# A minibinder on the strand edge of a tail fibre assembly protein

The starting design was a 94-residue minibinder modelled against a virus tail fibre assembly protein, lambda gpK, from Pseudomonas.

Target sequence: MNVFAEVGGNQQQIGGDCPEGWIVMTDARPDGEDTLDYVARSDGTWVIDSRIIRERSVRVEIDWQAAEMALIADQLIAIEDDDPSALPGTDRQWRDYRTKVRAWKDGAEHYPDSAFRPVQPG

Starting design: GARRTYTLRLLVRVRAGNPAAVVAEAEELRAEILAEAEEVVPEVARDGNISIGFLQTGSPPPPLLVIVKLTGPVSRAQVRELRRRLRRLLRRRR

The predicted pose of the binder on its target:
């Protein structure tokens, strides 16, 4: 069956008559978890929309930041209490790390590339 | 020449956000729809005047719109019967 799509869209029609203003695609939209990130190009290929990729990456980094801020708060309490389960690093190092994690948001250099996340002390 | 076209539009809600399963299912569903059409509207089916399309939206979970176009000598009763059969078919696949 032919596959039809509108350029710039992520909807597809499998089989039937080509909708007005739509084009014939080379293949169906790719399968998998990222299937809804693909958009049709005028050459009949599906490509990942960089805006959708960025939005997904941003969401991942927001969730990481929230979890890491909670971990830092627990760690600073553990250091203050001389808890033997405290992770390596001084109070100052963890507070400096907290500042970097808090600043890890839209506008930060390389954000939202997870390879450039602030690194824990130790 | 001029022919009447009847369009059947039937909405099927997909339970999972797995569009790959929906795409693979479209080929099987098309074959089942053609089998029903061969029984209810054999002249249109024989002449190849049946167009079956599956519109998949980009929103998760994507709704699937089944579009069946019939061109040729069919009665309103035949169209109603085909619609009934297709509704039953689509319900069974949920």
């Amino acid at each position: 069956m032919n596959v039809f799509a509108e350029v710039g869209g992520n909807q597809q029609q499998i089989g039937g008559d080509c909708p007005e203003g739509w084009i014939v695609m080379t293949d169906a939209r790719p399968d998998g978890e990222d299937t809804l990130d693909y958009v049709a190009r005028s050459d009949g290929t599906w490509v990942i929309d960089s805006r959708i990729i960025r939005e997904r990456s941003v969401r991942v980094e927001i969730d990481w930041q929230a979890a890491e801020m909670a971990l830092i708060a627990d760690q600073l309490i553990a250091i203050e209490d001389d808890d033997p389960s405290a992770l390596p690093g001084t109070d100052r190092q963890w507070r400096d790390y907290r500042t970097k994690v808090r600043a890890w948001k839209d506008g930060a250099e390389h954000y939202p590339d997870s390879a450039f996340r602030p690194v824990q002390p130790g | 020449g001029a022919r009447r076209t009847y369009t059947l539009r039937l909405l099927v809600r997909v339970r999972a956000g797995n569009p790959a399963a929906v795409v693979a299912e479209a080929e099987e569903l098309r074959a089942e729809i053609l089998a029903e059409a061969e029984e209810v509207v054999p002249e249109v089916a024989r002449d190849g005047n049946i167009s079956i399309g599956f519109l998949q939206t980009g929103s998760p979970p994507p709704p699937l719109l089944v579009i069946v176009k019939l061109t040729g000598p069919v009665s309103r009763a035949q169209v109603r019967e085909l619609r009934r059969r297709l509704r039953r078919l689509l319900r069974r696949r949920r």

All structures and outcomes here were predicted computationally, so real binding may differ.

The binder's second strand paired with the target, with backbone hydrogen bonds from I52, F54 and Q56 to target G16, I14 and Q12, respectively. Its first helix covered target I14 and M1, while S51 and K69 held target D17. Each mutant was compared with the reference, meaning the best design up to that point. Residues are the binder's unless marked as the target's.

## The paired strand and its neighbours

In terms of predicted binding, R30P+F54A+G58A+P60W was a large step backward from the starting design. R30 had rested on target M1 and F54 on target I14, but the mutant could not be placed reliably. Proline may have disrupted the helix, and alanine could hardly replace an aromatic ring.

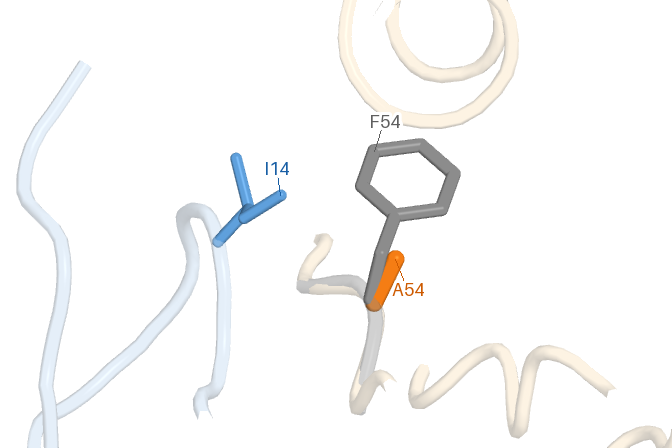
F54A beside target I14, with the old side chain gray, the new one orange and the target blue. These views use one predicted model apiece and draw its polar contacts as dashes; the text goes by what most predictions agree on, which may be fewer bonds.

The computed verdict on S51A+L55M+I67V+K69T was strongly detrimental, and no dependable complex emerged. S51 had hydrogen-bonded to target D17 and K69 had formed a salt bridge with it. Removing both the hydroxyl and the charge plausibly released that end of the strand.

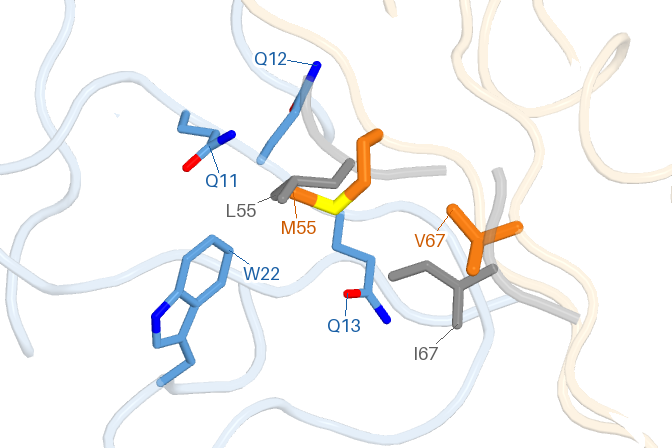
L55M and I67V near target Q11, Q12, Q13 and W22.

Against the target, R30V+I52L+L55Q was predicted to perform far worse than the reference. Its position was uncertain. L55 had lain against target Q13 and W22, where polar glutamine may fit poorly, and valine lacks the reach R30 had toward target M1.

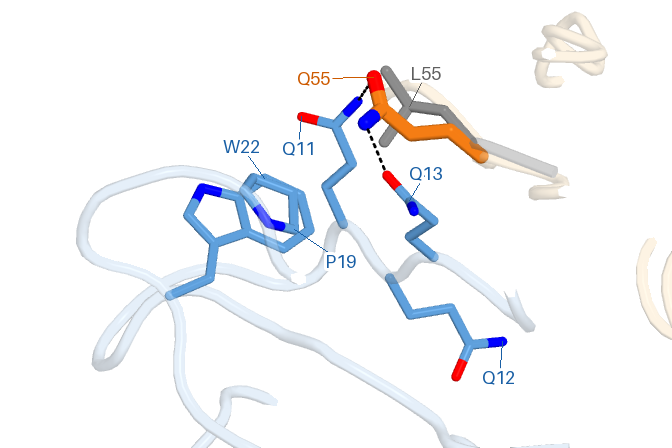
L55Q among target Q11, Q12, Q13, P19 and W22.

A26Y+I52H+Q56S was a major setback for modelled binding, with no convincing placement. Tyrosine may have crowded the spot where A26 met target I14, while serine was perhaps too short to keep the side-chain hydrogen bond from Q56 to target Q12.

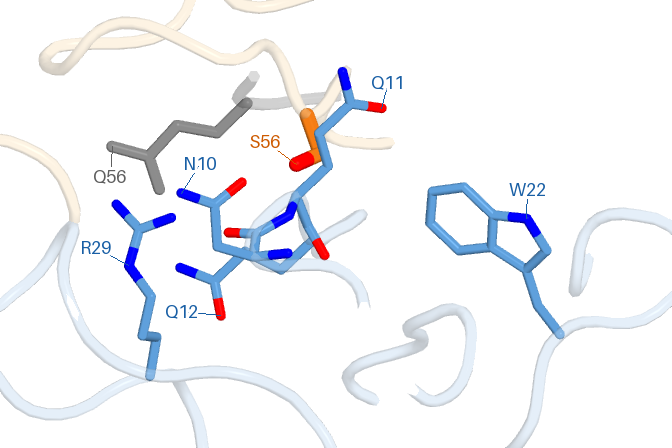
Q56S laid onto the earlier pose, with target N10, Q11, Q12, W22 and R29.

For P19N+A26M+Q56L+I67N, the predicted effect was severely detrimental, and the binding mode was again unresolved. Leucine could not reproduce the side-chain hydrogen bond to target Q12, and methionine added bulk near target I14, though neither change was tested alone.

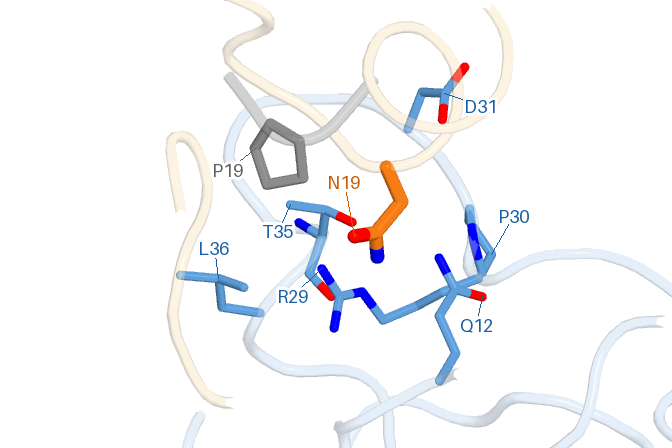
P19N laid onto the earlier pose, with target Q12, R29, P30, D31, T35 and L36.

## The rim near target D31 and the strand ends

V14S+I52V+P60F+E81R was predicted to perform better than the starting design and became the reference. P60 had made no lasting contact, whereas F60 lay against target D31. V52 kept the backbone bond to target G16, and positions 14 and 81 had no steady partner before or after. The added aromatic surface is the likeliest explanation, but it was not isolated.

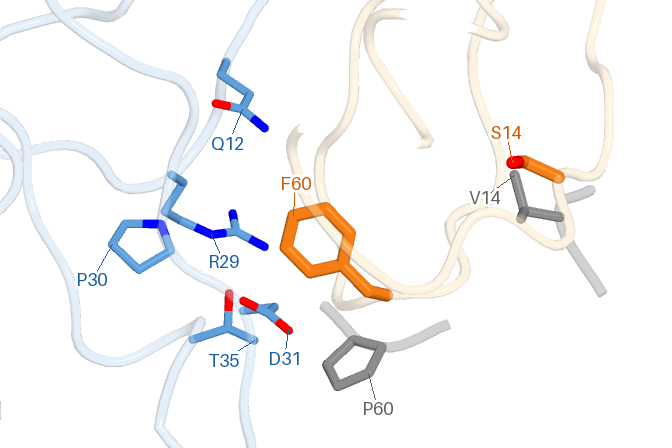
P60F and V14S, with the old binder laid onto the new pose, and target Q12, R29, P30, D31 and T35.

In terms of expected binding, P19N+F60V+I67M+K69I was a long step back from this new reference. N19 hydrogen-bonded to target R29 and D31, and M67 reached target Q13. However, V60 only grazed target D31, I69 lost a faint contact with target D17, and V23 replaced V22 and A26 on target I14. The new polar bonds apparently could not offset the losses.

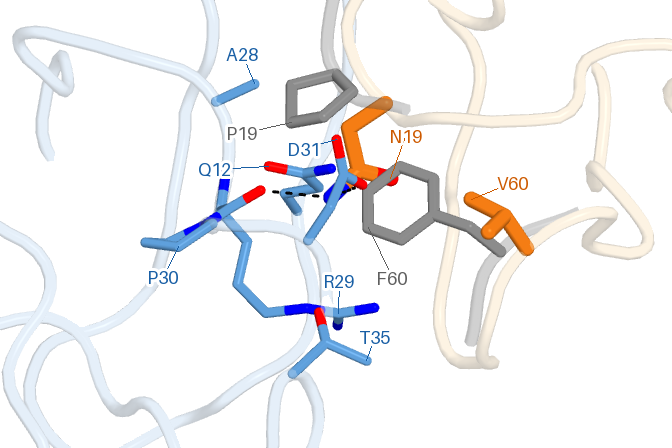
P19N and F60V near target Q12, A28, R29, P30, D31 and T35.

The modelled verdict on N18D+S51E+Q56N+V79L was heavily unfavorable, with no trustworthy pose. S51 had bonded to target D17 and N18 had brushed target D31. Both substitutions would put an acid near another acid, so repulsion is a reasonable guess.

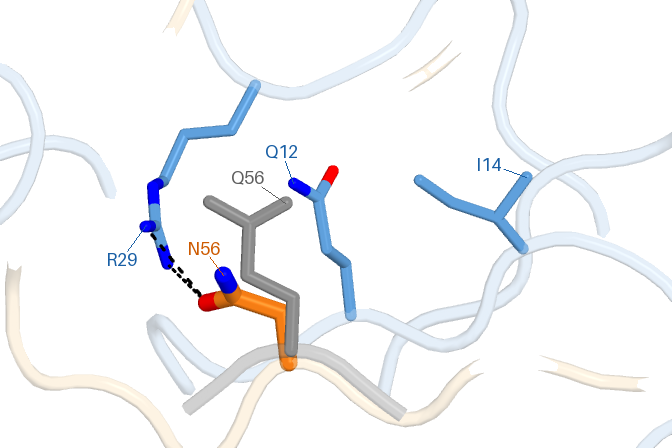
Q56N beside target Q12, I14 and R29.

Y6F+R30E+T57S performed far worse than the reference in the prediction. E30 still met target M1 and position 6 stayed off the interface, but S57, lacking threonine's methyl group, loosened from target Q11. Packing of F60 on target D31 and P19 on target P30 also disappeared, perhaps outweighing new contacts from N18 and V23.

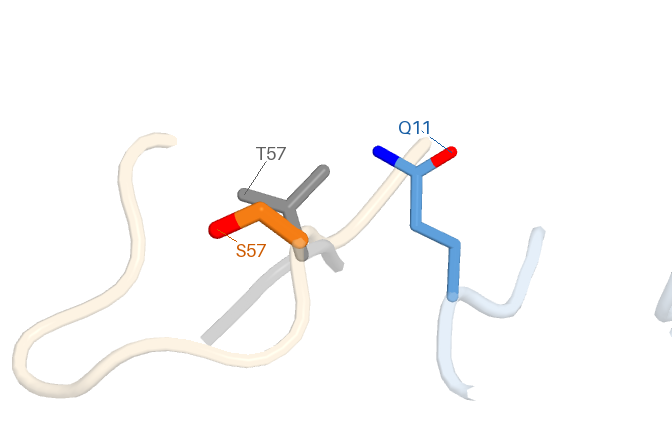
T57S next to target Q11.

T5D+S59L+F60P+I67T was a large loss in predicted binding. Restoring proline removed the ring from target D31, and the light contacts of S59 and I67 vanished too. None of the new residues engaged the target steadily, which was consistent with a useful role for F60.

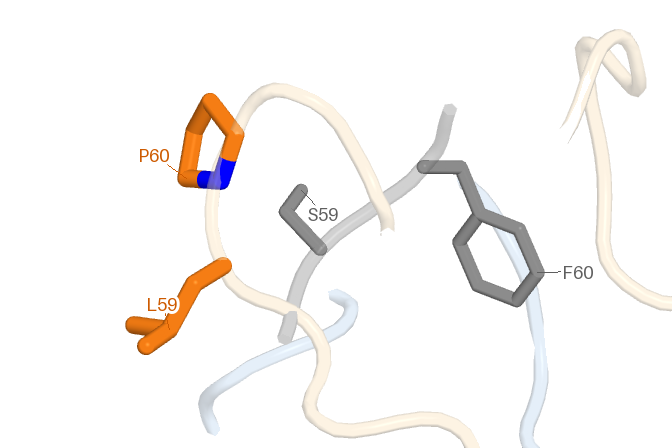
F60P and S59L, with the old binder laid onto the new pose and no target residue close enough to draw.

E27R+F54L+Q56M+F60M was computed to be strongly detrimental. Both substituted strand residues kept their backbone bonds, but L54 lost target M1, and M56 traded a side-chain hydrogen bond for packing on target Q12 and I14. The binder shifted, moving P19 and M60 from target D31 to target T35 and L36. Backbone pairing alone seemed insufficient to hold the pose.

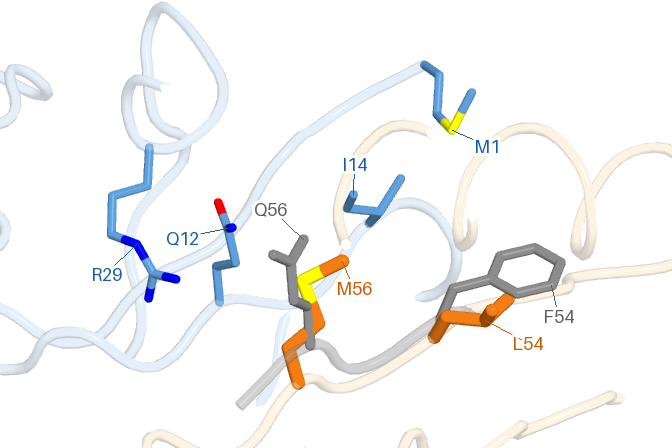
Q56M and F54L with target M1, Q12, I14 and R29.

## The first helix and nearby loops

Against the target, P19L+S51Y+V52T was expected to fare far worse than the reference. No reliable arrangement was found. P19 had sat against target P30 and D31, and the small S51 had bonded to both the backbone and side chain of target D17, a geometry tyrosine probably could not match.

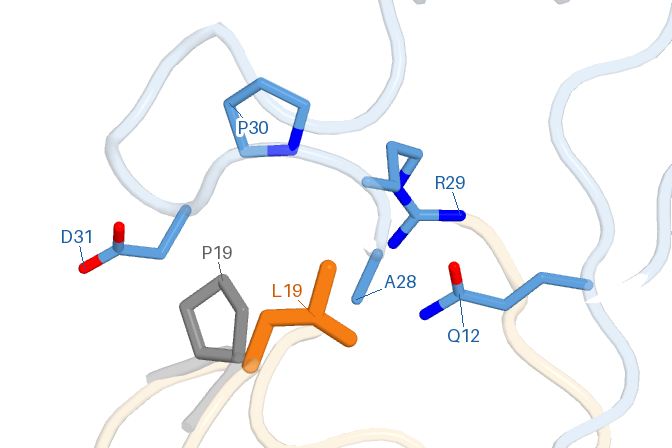
P19L laid onto the earlier pose, with target Q12, A28, R29, P30 and D31.

For modelled binding, P19I+A26L+F60A was a big step backward. I19 touched target A28 and gained a backbone hydrogen bond to target D31, while L26 stayed on target I14. The cost may have come from A60 losing target D31, V22 leaving target I14, and S51 losing its bond to the target D17 side chain.

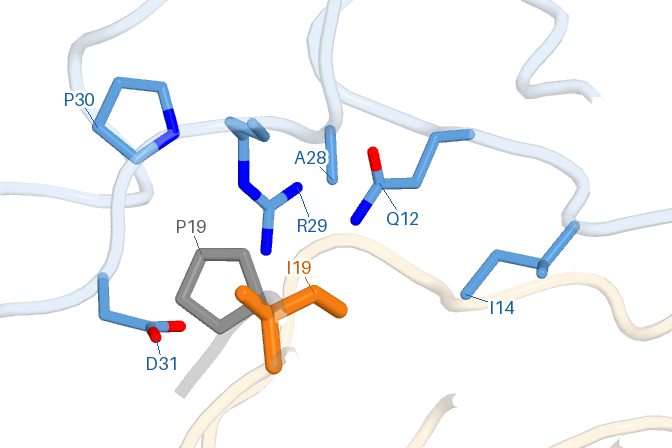
P19I among target Q12, I14, A28, R29, P30 and D31.

The predicted verdict on A26V+G58E+F60M was sharply negative. V26 added contact with target M1, but E58 lost the backbone hydrogen bond to target R29, and M60 merely skimmed target L36. P19, V22 and T57 also lost packing. Glycine may permit a loop shape that glutamate disfavors.

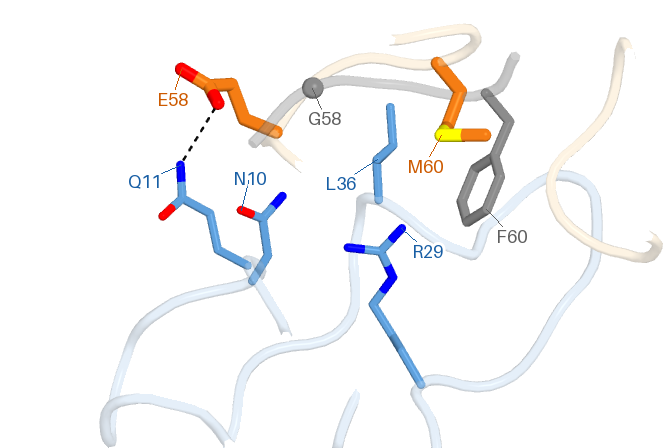
G58E and F60M, with the old binder laid onto the new pose, near target N10, Q11, R29 and L36.

P19A+N49G+P62S was predicted to outperform the reference and replaced it. A19 exchanged proline's packing for a backbone hydrogen bond to target D31, and N18 settled against that same residue. Unlike proline, alanine has a backbone NH, which suits an aspartate near the start of a helix. Still, N19 and I19 had made such a bond in losing mutants, and G49 and S62, though off the interface, may have contributed.

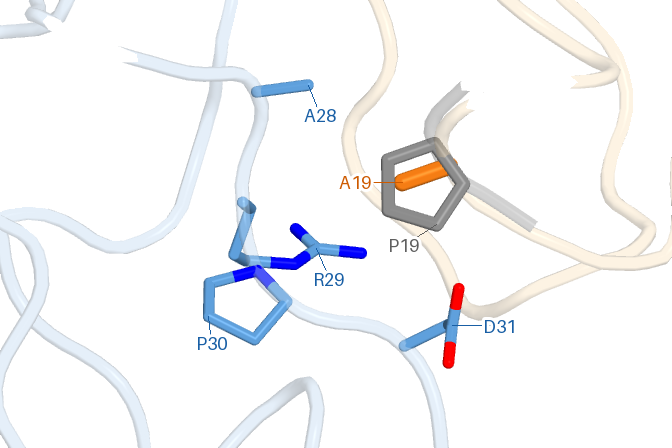
P19A beside target A28, R29, P30 and D31.

## Around target Q12 and R29

In terms of computed binding, R30K+Q56D+K69R fell far behind the updated reference. K30 and R69 kept their partners, and D56 retained its bonds to target Q12 while adding a salt bridge to target R29. Those contacts did not explain the drop. It may reflect packing lost elsewhere, by A26, F54 and T57 on target I14, M1 and Q11, respectively.

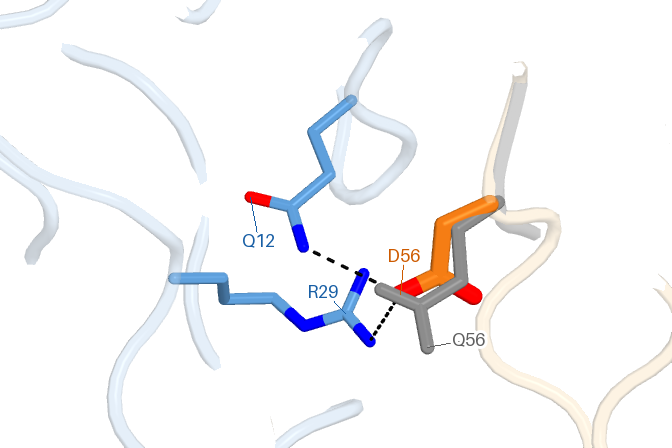
Q56D with target Q12 and R29.

A19H+E27N+V52A was predicted to be detrimental, though less severely. All three positions kept their contacts, and H19 added packing on target I14 and A28. However, N18 left target D31, A26 left target I14, and S51 lost its bond to the target D17 backbone, suggesting a poorer overall fit.

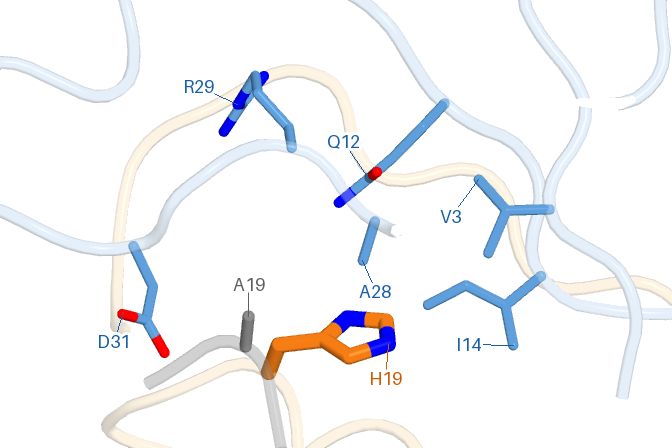
A19H among target V3, Q12, I14, A28, R29 and D31.

A19V+F60M+I67F performed far below the reference in the model. V19 kept the backbone bond to target D31 and added packing, as did S59, but M60 did not replace the ring's contacts with target D31 and T35. F67 found no steady partner. V22 and A26 also came off target I14, and F54 off target M1, which probably added to the cost.

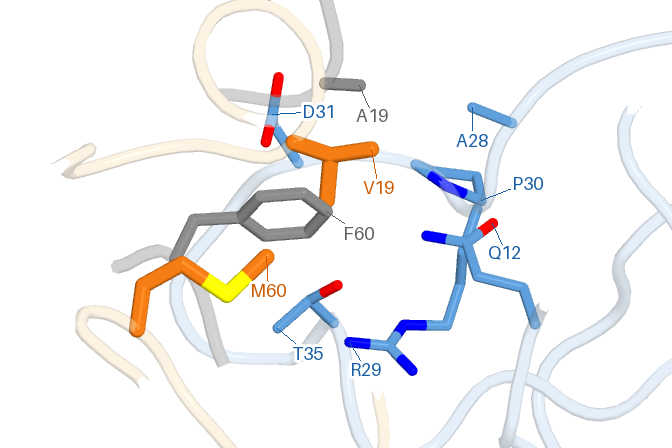
A19V and F60M near target Q12, A28, R29, P30, D31 and T35.

G53Q+F54T+Q56A+G58Y was a large step backward in predicted binding, leaving no credible pose. It removed the ring covering target M1 and I14 and the side chain bonded to target Q12. Both glycines had also lain close to the target, so larger residues may not have fitted.

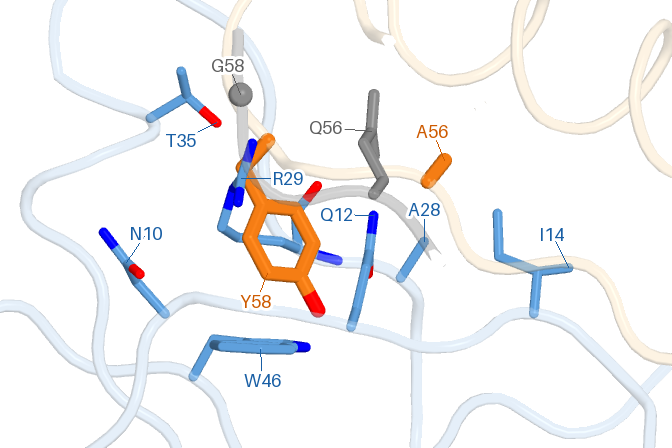
G58Y and Q56A laid onto the earlier pose, with target N10, Q12, I14, A28, R29, T35 and W46.

## The whole interface

The best design carried V14S+P19A+N49G+I52V+P60F+P62S+E81R. It was predicted to bind far better than the start, with a confidently modelled interface.

Final design: GARRTYTLRLLVRSRAGNAAAVVAEAEELRAEILAEAEEVVPEVARDGGISVGFLQTGSFPSPLLVIVKLTGPVSRAQVRRLRRRLRRLLRRRR

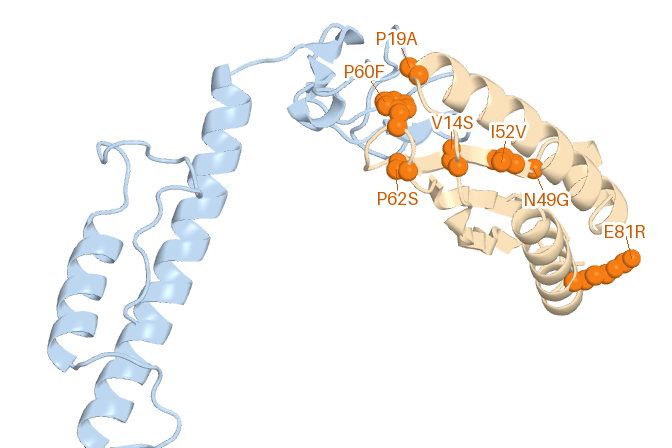
The final complex, with the target pale blue, the binder pale orange and side chains that differ from the start as orange spheres.

The predictions favored a binder strand paired with target Q12, I14 and G16, carrying V52, an aromatic F54 over target M1 and I14, a hydrophobic L55 against target Q13 and W22, and a hydrogen-bonding Q56, followed by T57 on target Q11. They favored a small hydroxyl at 51 and a positive charge at 69 for target D17. On the helix, compact V22 and A26 covered target I14, while the longer E27 and R30 reached target M1.

At the rim, the preferred combination was a small residue with a free backbone NH at 19, glycine at 58 beside target R29, and phenylalanine at 60 against target D31 and T35. Because substitutions came in groups, these individual preferences remain inferences. With that caveat, the predictions argued against bulk at 26, 51 or 58, acids facing the target's aspartates, replacing F54, Q56 or F60, and gaining a polar contact at the expense of packing around target I14.